Fitting a helical minibinder to a PilT domain protein

How does a binder hold on to a surface that is part greasy and part polar? This site on a PilT domain protein from Pseudomonadota mixes leucines and isoleucines with aspartates, an arginine and exposed backbone. Covering hydrocarbon is generally favorable, but polar groups that lose their water need new partners.

The target sequence: METHTMKRLYLDTHILIWLYQDGGARLTPQGIRAIDFAEQLLISPMVELELAYLQEISRINCPAATILDCLQRDIGLQTCQQPFAAVIGAALKLDWTRDPFDRIIVAQAAHRESPLLTADQNIAKYYSAAIW

The starting minibinder, 87 residues long: SPFRIIMVQLSAIARNFSPELQREYKKLNREYEEALREALEAGLESELAVRRRLLEEMIKALKEYARERFGDEEVLRQMEELLKEAQ

Predicted complex (target, then binder):
Amino acid sequence: METHTMKRLYLDTHILIWLYQDGGARLTPQGIRAIDFAEQLLISPMVELELAYLQEISRINCPAATILDCLQRDIGLQTCQQPFAAVIGAALKLDWTRDPFDRIIVAQAAHRESPLLTADQNIAKYYSAAIW
Amino acid sequence: SPFRIIMVQLSAIARNFSPELQREYKKLNREYEEALREALEAGLESELAVRRRLLEEMIKALKEYARERFGDEEVLRQMEELLKEAQ
């Protein structure tokens, strides 16, 4: 009877890529449990933009829509619908990163006071609800 | 929902299947989804028990289909590993 308190879990871009490419073989046991038991799995729309960017610069070979459609079907992944202006307002308070992808992705989770599953050590250092 | 990771692992494996095996996977997956909906509506089992039973049935059926038609040792190994994780 674990993690009854986790209503929303946000995922960063690399988590989606790893889930899609190899079924999440690089996830920790904690990350696996979080994905399995969160009531709702969410991403910022900025994650879709980052997936498209990574494809454009040849770091991945798969369209963003393909990855997102697959994960929506397999695990019920949803894109967070918070108004963009509200997310930007939250992002302005995050002065520890200038990476626009990270800043918006973290702000999306932070505005809902929700955990973010990420392997990024800089995010983990400054966002107390980051989990790995 | 329990077993999300096993479902995504199966999906990732299936993207490398032959076209014939991909068709069987899609058929079995549709049957899994329908059976899951019906069993949850019936309310006779817990959600965890239903998902475990039906997932095991789907993976076993896919493994047996692949054994009968292809003898692909890697697919068989991958299905056996998923079965262990489902239990």

All structures and outcomes here are computed predictions, not measurements, and real binding may differ. Each round applies mutations to the incumbent, the best binder so far, and is judged against it.

Q: Binder R4, in the first helix, hydrogen bonds to the backbone of target I35, A38 and I75 and lies against I35, D36, L41 and I75. What does R4V do?

A: The predicted effect is strongly negative. Valine keeps a bond from its own backbone to target D36 and still touches I75, but the side-chain hydrogen bonds vanish. A new contact between binder A12 and target D22 is probably too little compensation.

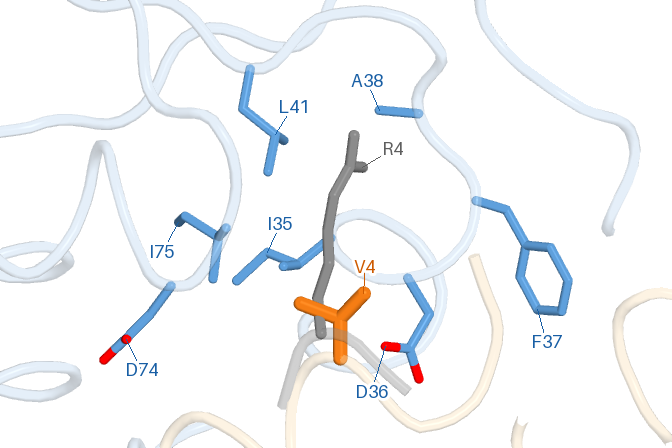
R4V, with the old side chain gray, the new one orange, and target residues including I35, A38 and I75 blue. These views use one predicted model apiece and draw its polar contacts as dashes; the text counts only contacts that most of the models share.

Q: Binder Q9 rests on target G23, while A12 only grazes the target stretch from Y20 to G23. What if both change along with R4, in R4Q/Q9L/A12L?

A: This has a large negative predicted effect. The binder can no longer be placed reliably, so contacts cannot tell us which mutation is responsible.

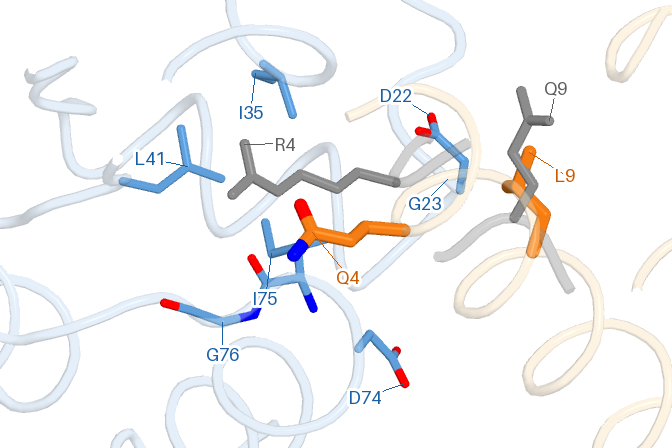
R4Q and Q9L, overlaid on the incumbent's pose near target G23, I35 and I75.

Q: Binder E57, in the third helix, makes no lasting contact with the target. What comes of reversing its charge with E57K?

A: The predicted effect is neutral, and the mutation is not kept. Although binder A12 settles against target D22, the lysine finds no partner, presumably because it is too far away.

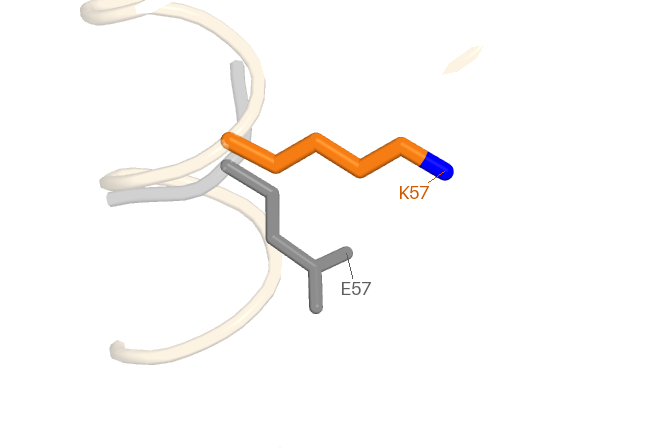
E57K, with no target residue near enough to draw.

Q: Binder I5 nestles against target I32, I35 and D36, and binder R15 leans on target Y20 and bonds to its backbone. How does I5E/A12S/R15G fare?

A: The prediction is sharply negative, with no dependable binding pose. Glutamate would bring charge to a greasy patch beside an aspartate, and glycine can loosen a helix, so either might contribute.

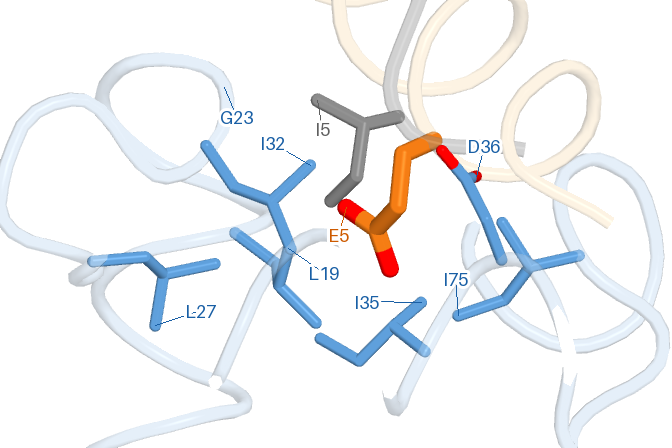
I5E, overlaid on the incumbent's pose near target I32, I35 and D36.

Q: Binder S11 hydrogen bonds to target D74. What happens when it changes together with I5 and A12, in I5V/S11W/A12K?

A: The predicted effect is negative. Valine stops packing against target D36, tryptophan lies across target C70, R73 and D74, and lysine reaches target Q21 and D22. Binder M7, Q9 and Y25 gain contacts too. Perhaps these fail to repay the loss of serine's hydrogen bond and isoleucine's fuller fit.

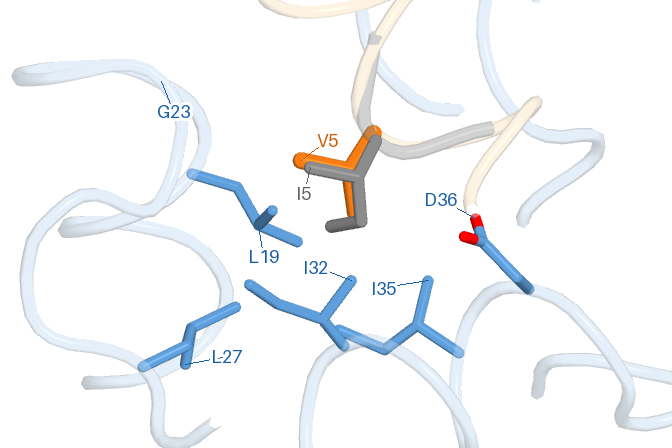
I5V beside target I32, I35 and D36.

Q: Binder V8 sits against target L19 and G23. What about changing it with its neighbors Q9 and S11, as V8I/Q9F/S11N?

A: A large negative effect is predicted, and the binder's position becomes uncertain. Every replacement is bigger, so crowding is plausible but unconfirmed.

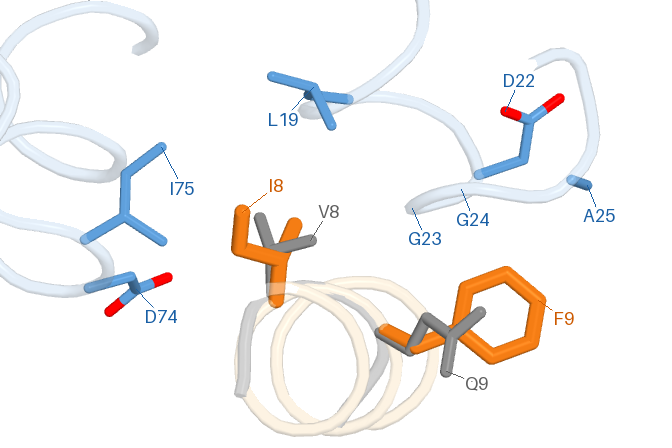
V8I and Q9F near target L19, D22 and G23.

Q: What does R4E do where the binder's arginine bonds to the target backbone?

A: Its predicted effect is strongly negative, and no trustworthy pose emerges. Glutamate cannot donate hydrogen bonds to backbone carbonyls, and target D36 may repel it.

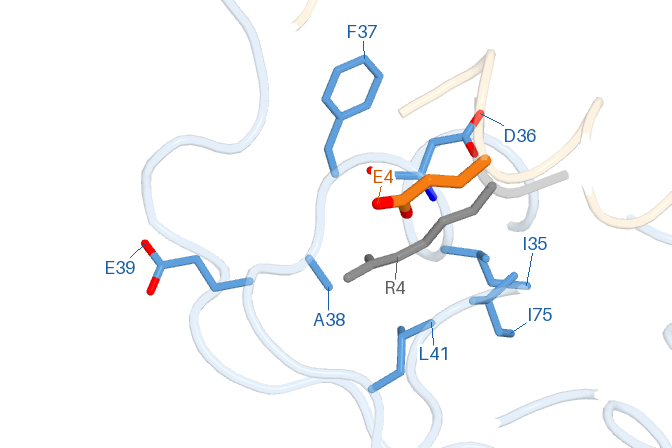
R4E, overlaid on the incumbent's pose near target I35, D36 and A38.

Q: Binder P2, in the opening loop, just brushes target D36. What follows from P2H/A12Q/R15W, which also alters the residues facing target Y20?

A: The predicted effect is heavily negative. Histidine meets target I32 and glutamine bonds to the backbone of target Y20 and G23, while tryptophan leaves Y20 for target C70. Despite other gains, binder S1 and I5 lose their backbone bonds to target D36, and I5 slips off target I35. The new contacts may come at the cost of seating the start of the helix.

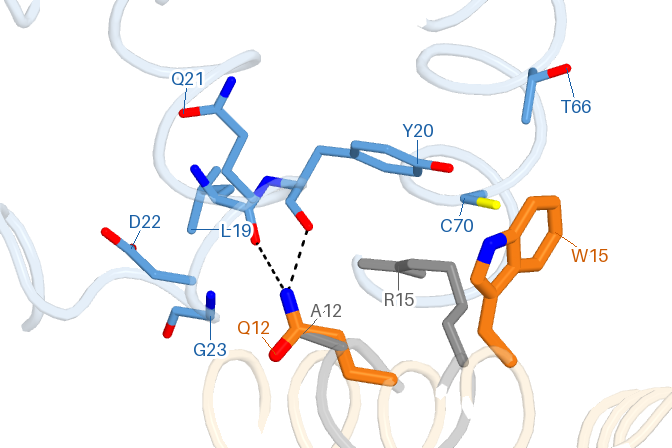
A12Q and R15W near target Y20, G23 and C70.

Q: Binder I5, V8 and Q9 together cover target L19, G23, I32, I35 and D36. How does I5T/V8R/Q9I do?

A: The prediction is again strongly negative, without a reliable pose. Placing polar threonine and charged arginine against a largely nonpolar surface is a possible cause.

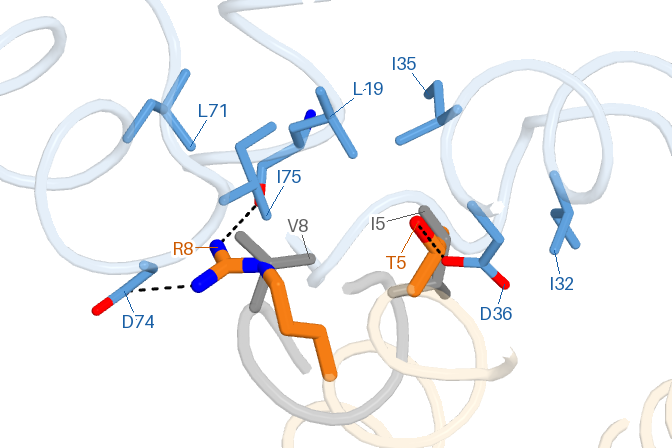
V8R and I5T near target L19, I32 and I35.

Q: What does V8F alone do at the contact with target L19 and G23?

A: It has a large negative predicted effect and leaves the binding pose unresolved. The space that holds valine is probably too tight for an aromatic ring.

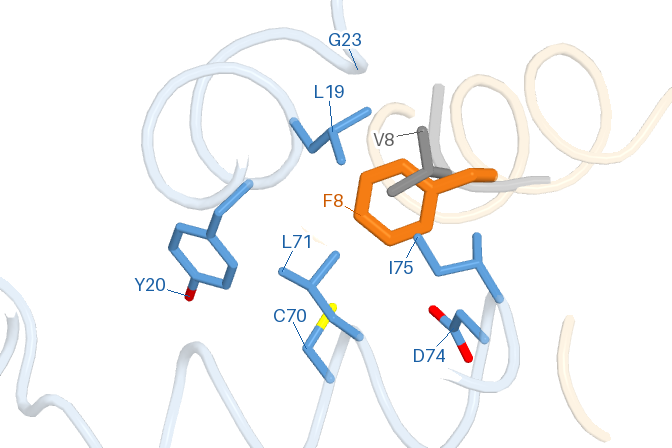
V8F among target L19, G23, L71 and I75.

Q: I5R/A12N/R15L changes the binder residue on target I32 and I35 and those near target Y20. What results?

A: The predicted effect is steeply negative. With no convincing pose, the cause stays open, though burying charge at position 5 or removing the hydrogen bond at position 15 could matter.

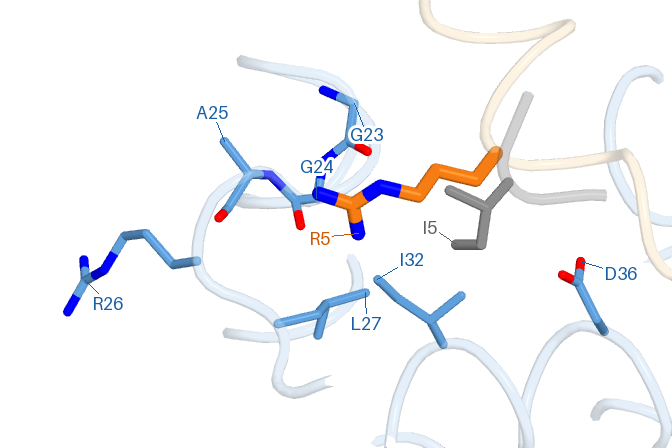
I5R, overlaid on the incumbent's pose near target L27, I32 and D36.

Q: What if R15W alone replaces the arginine that touches target Y20 and bonds to its backbone?

A: A negative effect is predicted. Tryptophan makes a different hydrogen bond to Y20 and rests on target T66, while binder M7 and Y25 engage target D74. Arginine's original fit against Y20 seems to be worth more.

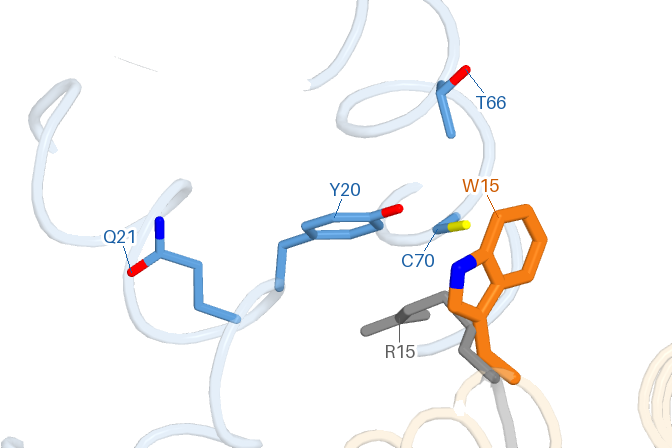
R15W beside target Y20, Q21, T66 and C70.

Q: How does R4P fare in place of the arginine that reaches target I35, A38, L41 and I75?

A: The predicted effect is roughly neutral, so the starting design remains the incumbent. Proline hardly contacts the target, and binder V8 leaves target G23. However, binder S1 gains a backbone bond to target A38, and binder F3 settles onto target D74 and I75. These may offset the loss, and proline is often tolerated in a helix's first turn.

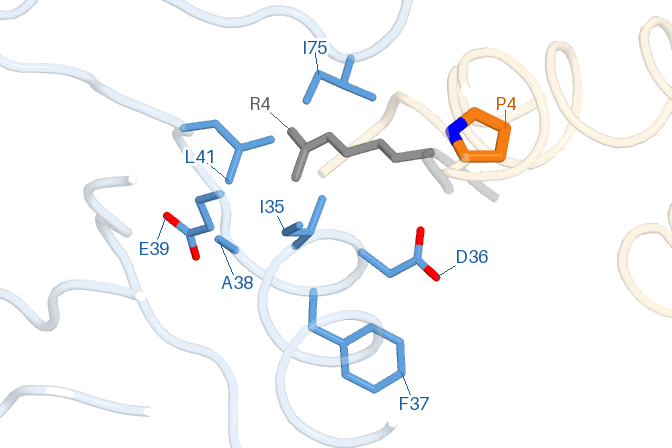
R4P near target I35, D36, A38 and I75.

Q: Binder S1 bonds to target D36, backbone to backbone. What happens if it changes with R4 and S11, in S1Q/R4M/S11N?

A: The predicted effect is strongly negative. Glutamine preserves that backbone bond and asparagine still bonds to target D74. Methionine touches target D36 and I75 but lacks arginine's side-chain hydrogen bonds, making it a suspect, though this round does not isolate it.

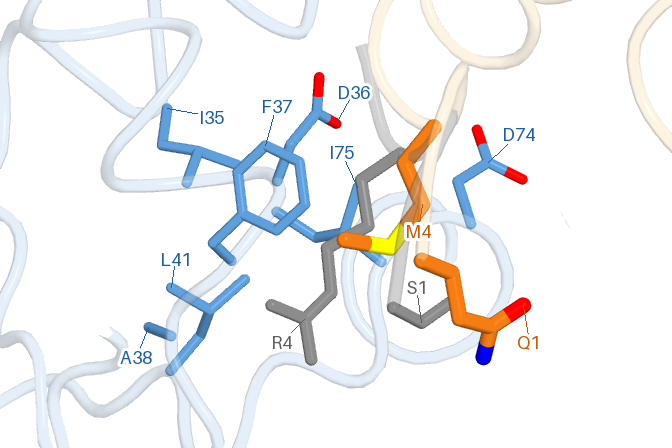
R4M and S1Q near target D36, A38 and I75.

Q: Binder K26, M58 and E74, in the second, third and fourth helices, have no persistent target contacts. What does K26E/M58L/E74K do?

A: The predicted effect is positive, and all three mutations pass into the new incumbent. Binder E26 forms a salt bridge with target R73, while binder M7 and A12 close onto target D74 and D22, respectively. Binder L58 and K74 stay out of the interface. Charge pairing is the most visible explanation, but the credit cannot be divided.

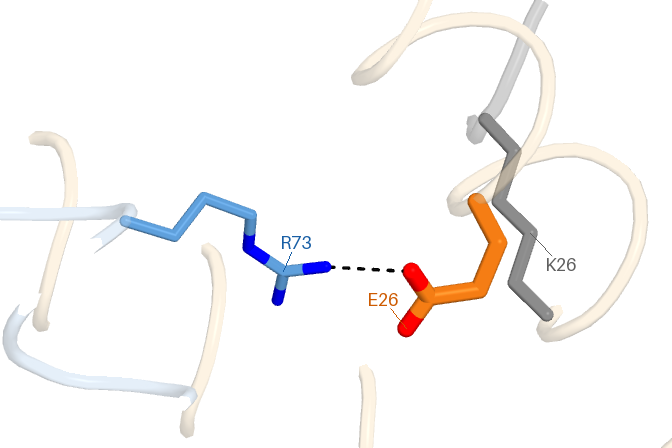
K26E beside target R73.

Q: In this incumbent, binder R4 still bonds to the backbone of target I35, A38 and I75. What does R4M do by itself?

A: The effect is predicted to be large and negative. Methionine retains only packing against target D36 and I75, and binder M7 loses target D74. A long greasy chain apparently cannot stand in for arginine's polar tip.

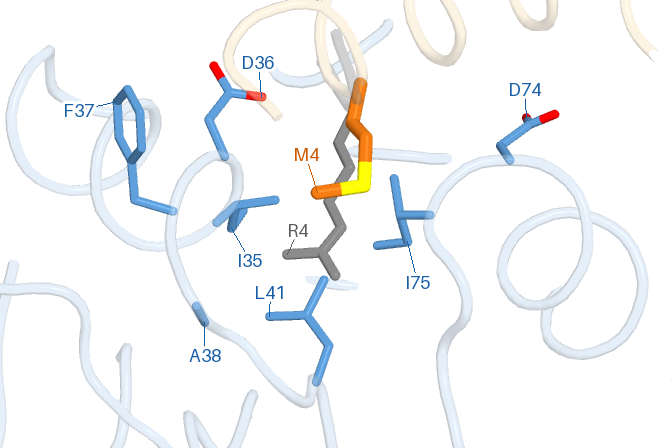
R4M among target I35, D36, A38 and I75.

Q: What about R4K/V8L/R15K, at the binder positions facing target I35, L19 and Y20, respectively?

A: The predicted effect is strongly negative. Binder K4 bonds to the backbone of target I35, D36 and A38 but no longer I75. Leucine adds target D74 and I75, and binder K15 keeps its hold on Y20. Packing of binder P2 on target F37 and of binder I5 on target D36 disappears. The helix may be nudged out of place, but these modest changes do not fully explain the drop.

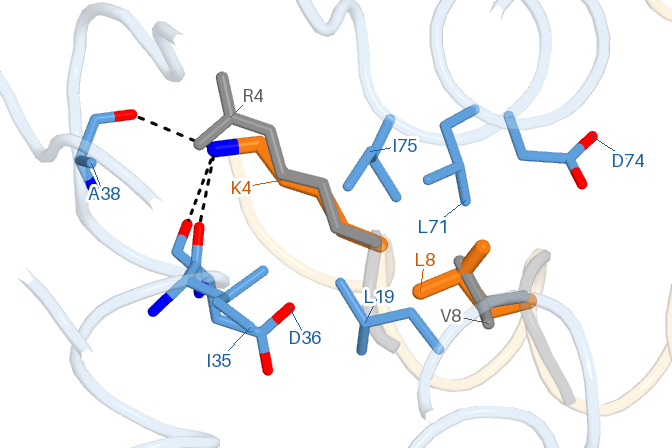
R4K and V8L near target L19, I35, D74 and I75.

Q: Binder N29, in the second helix, only skims target R73. How does N29H do?

A: Its predicted effect is positive, and it joins the incumbent. Histidine lies against R73 and hydrogen bonds to its backbone. Binder V8 also reaches target D74, and binder N16 bonds to the backbone of target Q21. These gains seem to outweigh a close approach between the like charges of binder R15 and target R73.

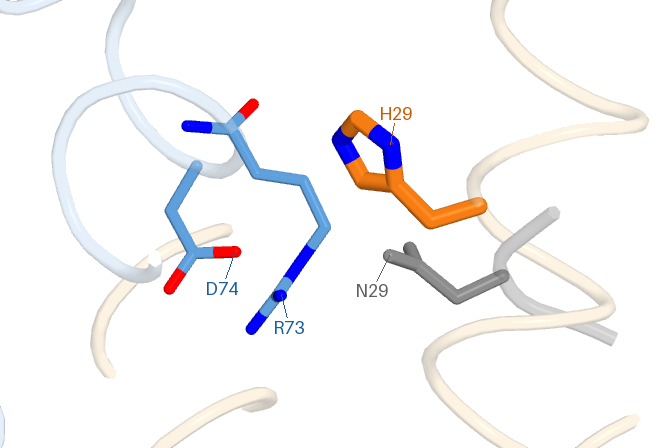
N29H beside target R73 and D74.

The best design overall carries K26E/N29H/M58L/E74K and is predicted to be far better than the start. Its sequence: SPFRIIMVQLSAIARNFSPELQREYEKLHREYEEALREALEAGLESELAVRRRLLEELIKALKEYARERFGDEKVLRQMEELLKEAQ

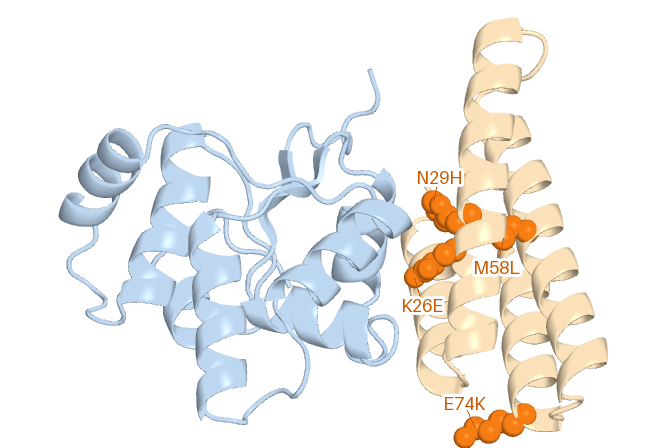
The final complex, with the target pale blue, the binder pale orange and side chains that differ from the start as orange spheres.

What does this target want? The predictions favor a first helix with arginine at position 4, bonding to the backbone of target I35, A38 and I75. Proline was the only replacement to break even, and it came with different contacts. They favor isoleucine at 5 against target I32 and I35, compact valine at 8 against target L19 and G23, serine at 11 for target D74, and arginine at 15 for target Y20. Positions 5 and 11 were changed only in combinations, so those preferences are less certain.

The predicted gains come with the second helix engaging target R73, through histidine at 29 and probably an acid at 26. The predictions argue against valine, methionine or glutamate at 4, bulky rings at 8 or 15 and, more tentatively, charge at 5 or 8. They favor preserving the first helix's fit and adding complementary contacts at its edge.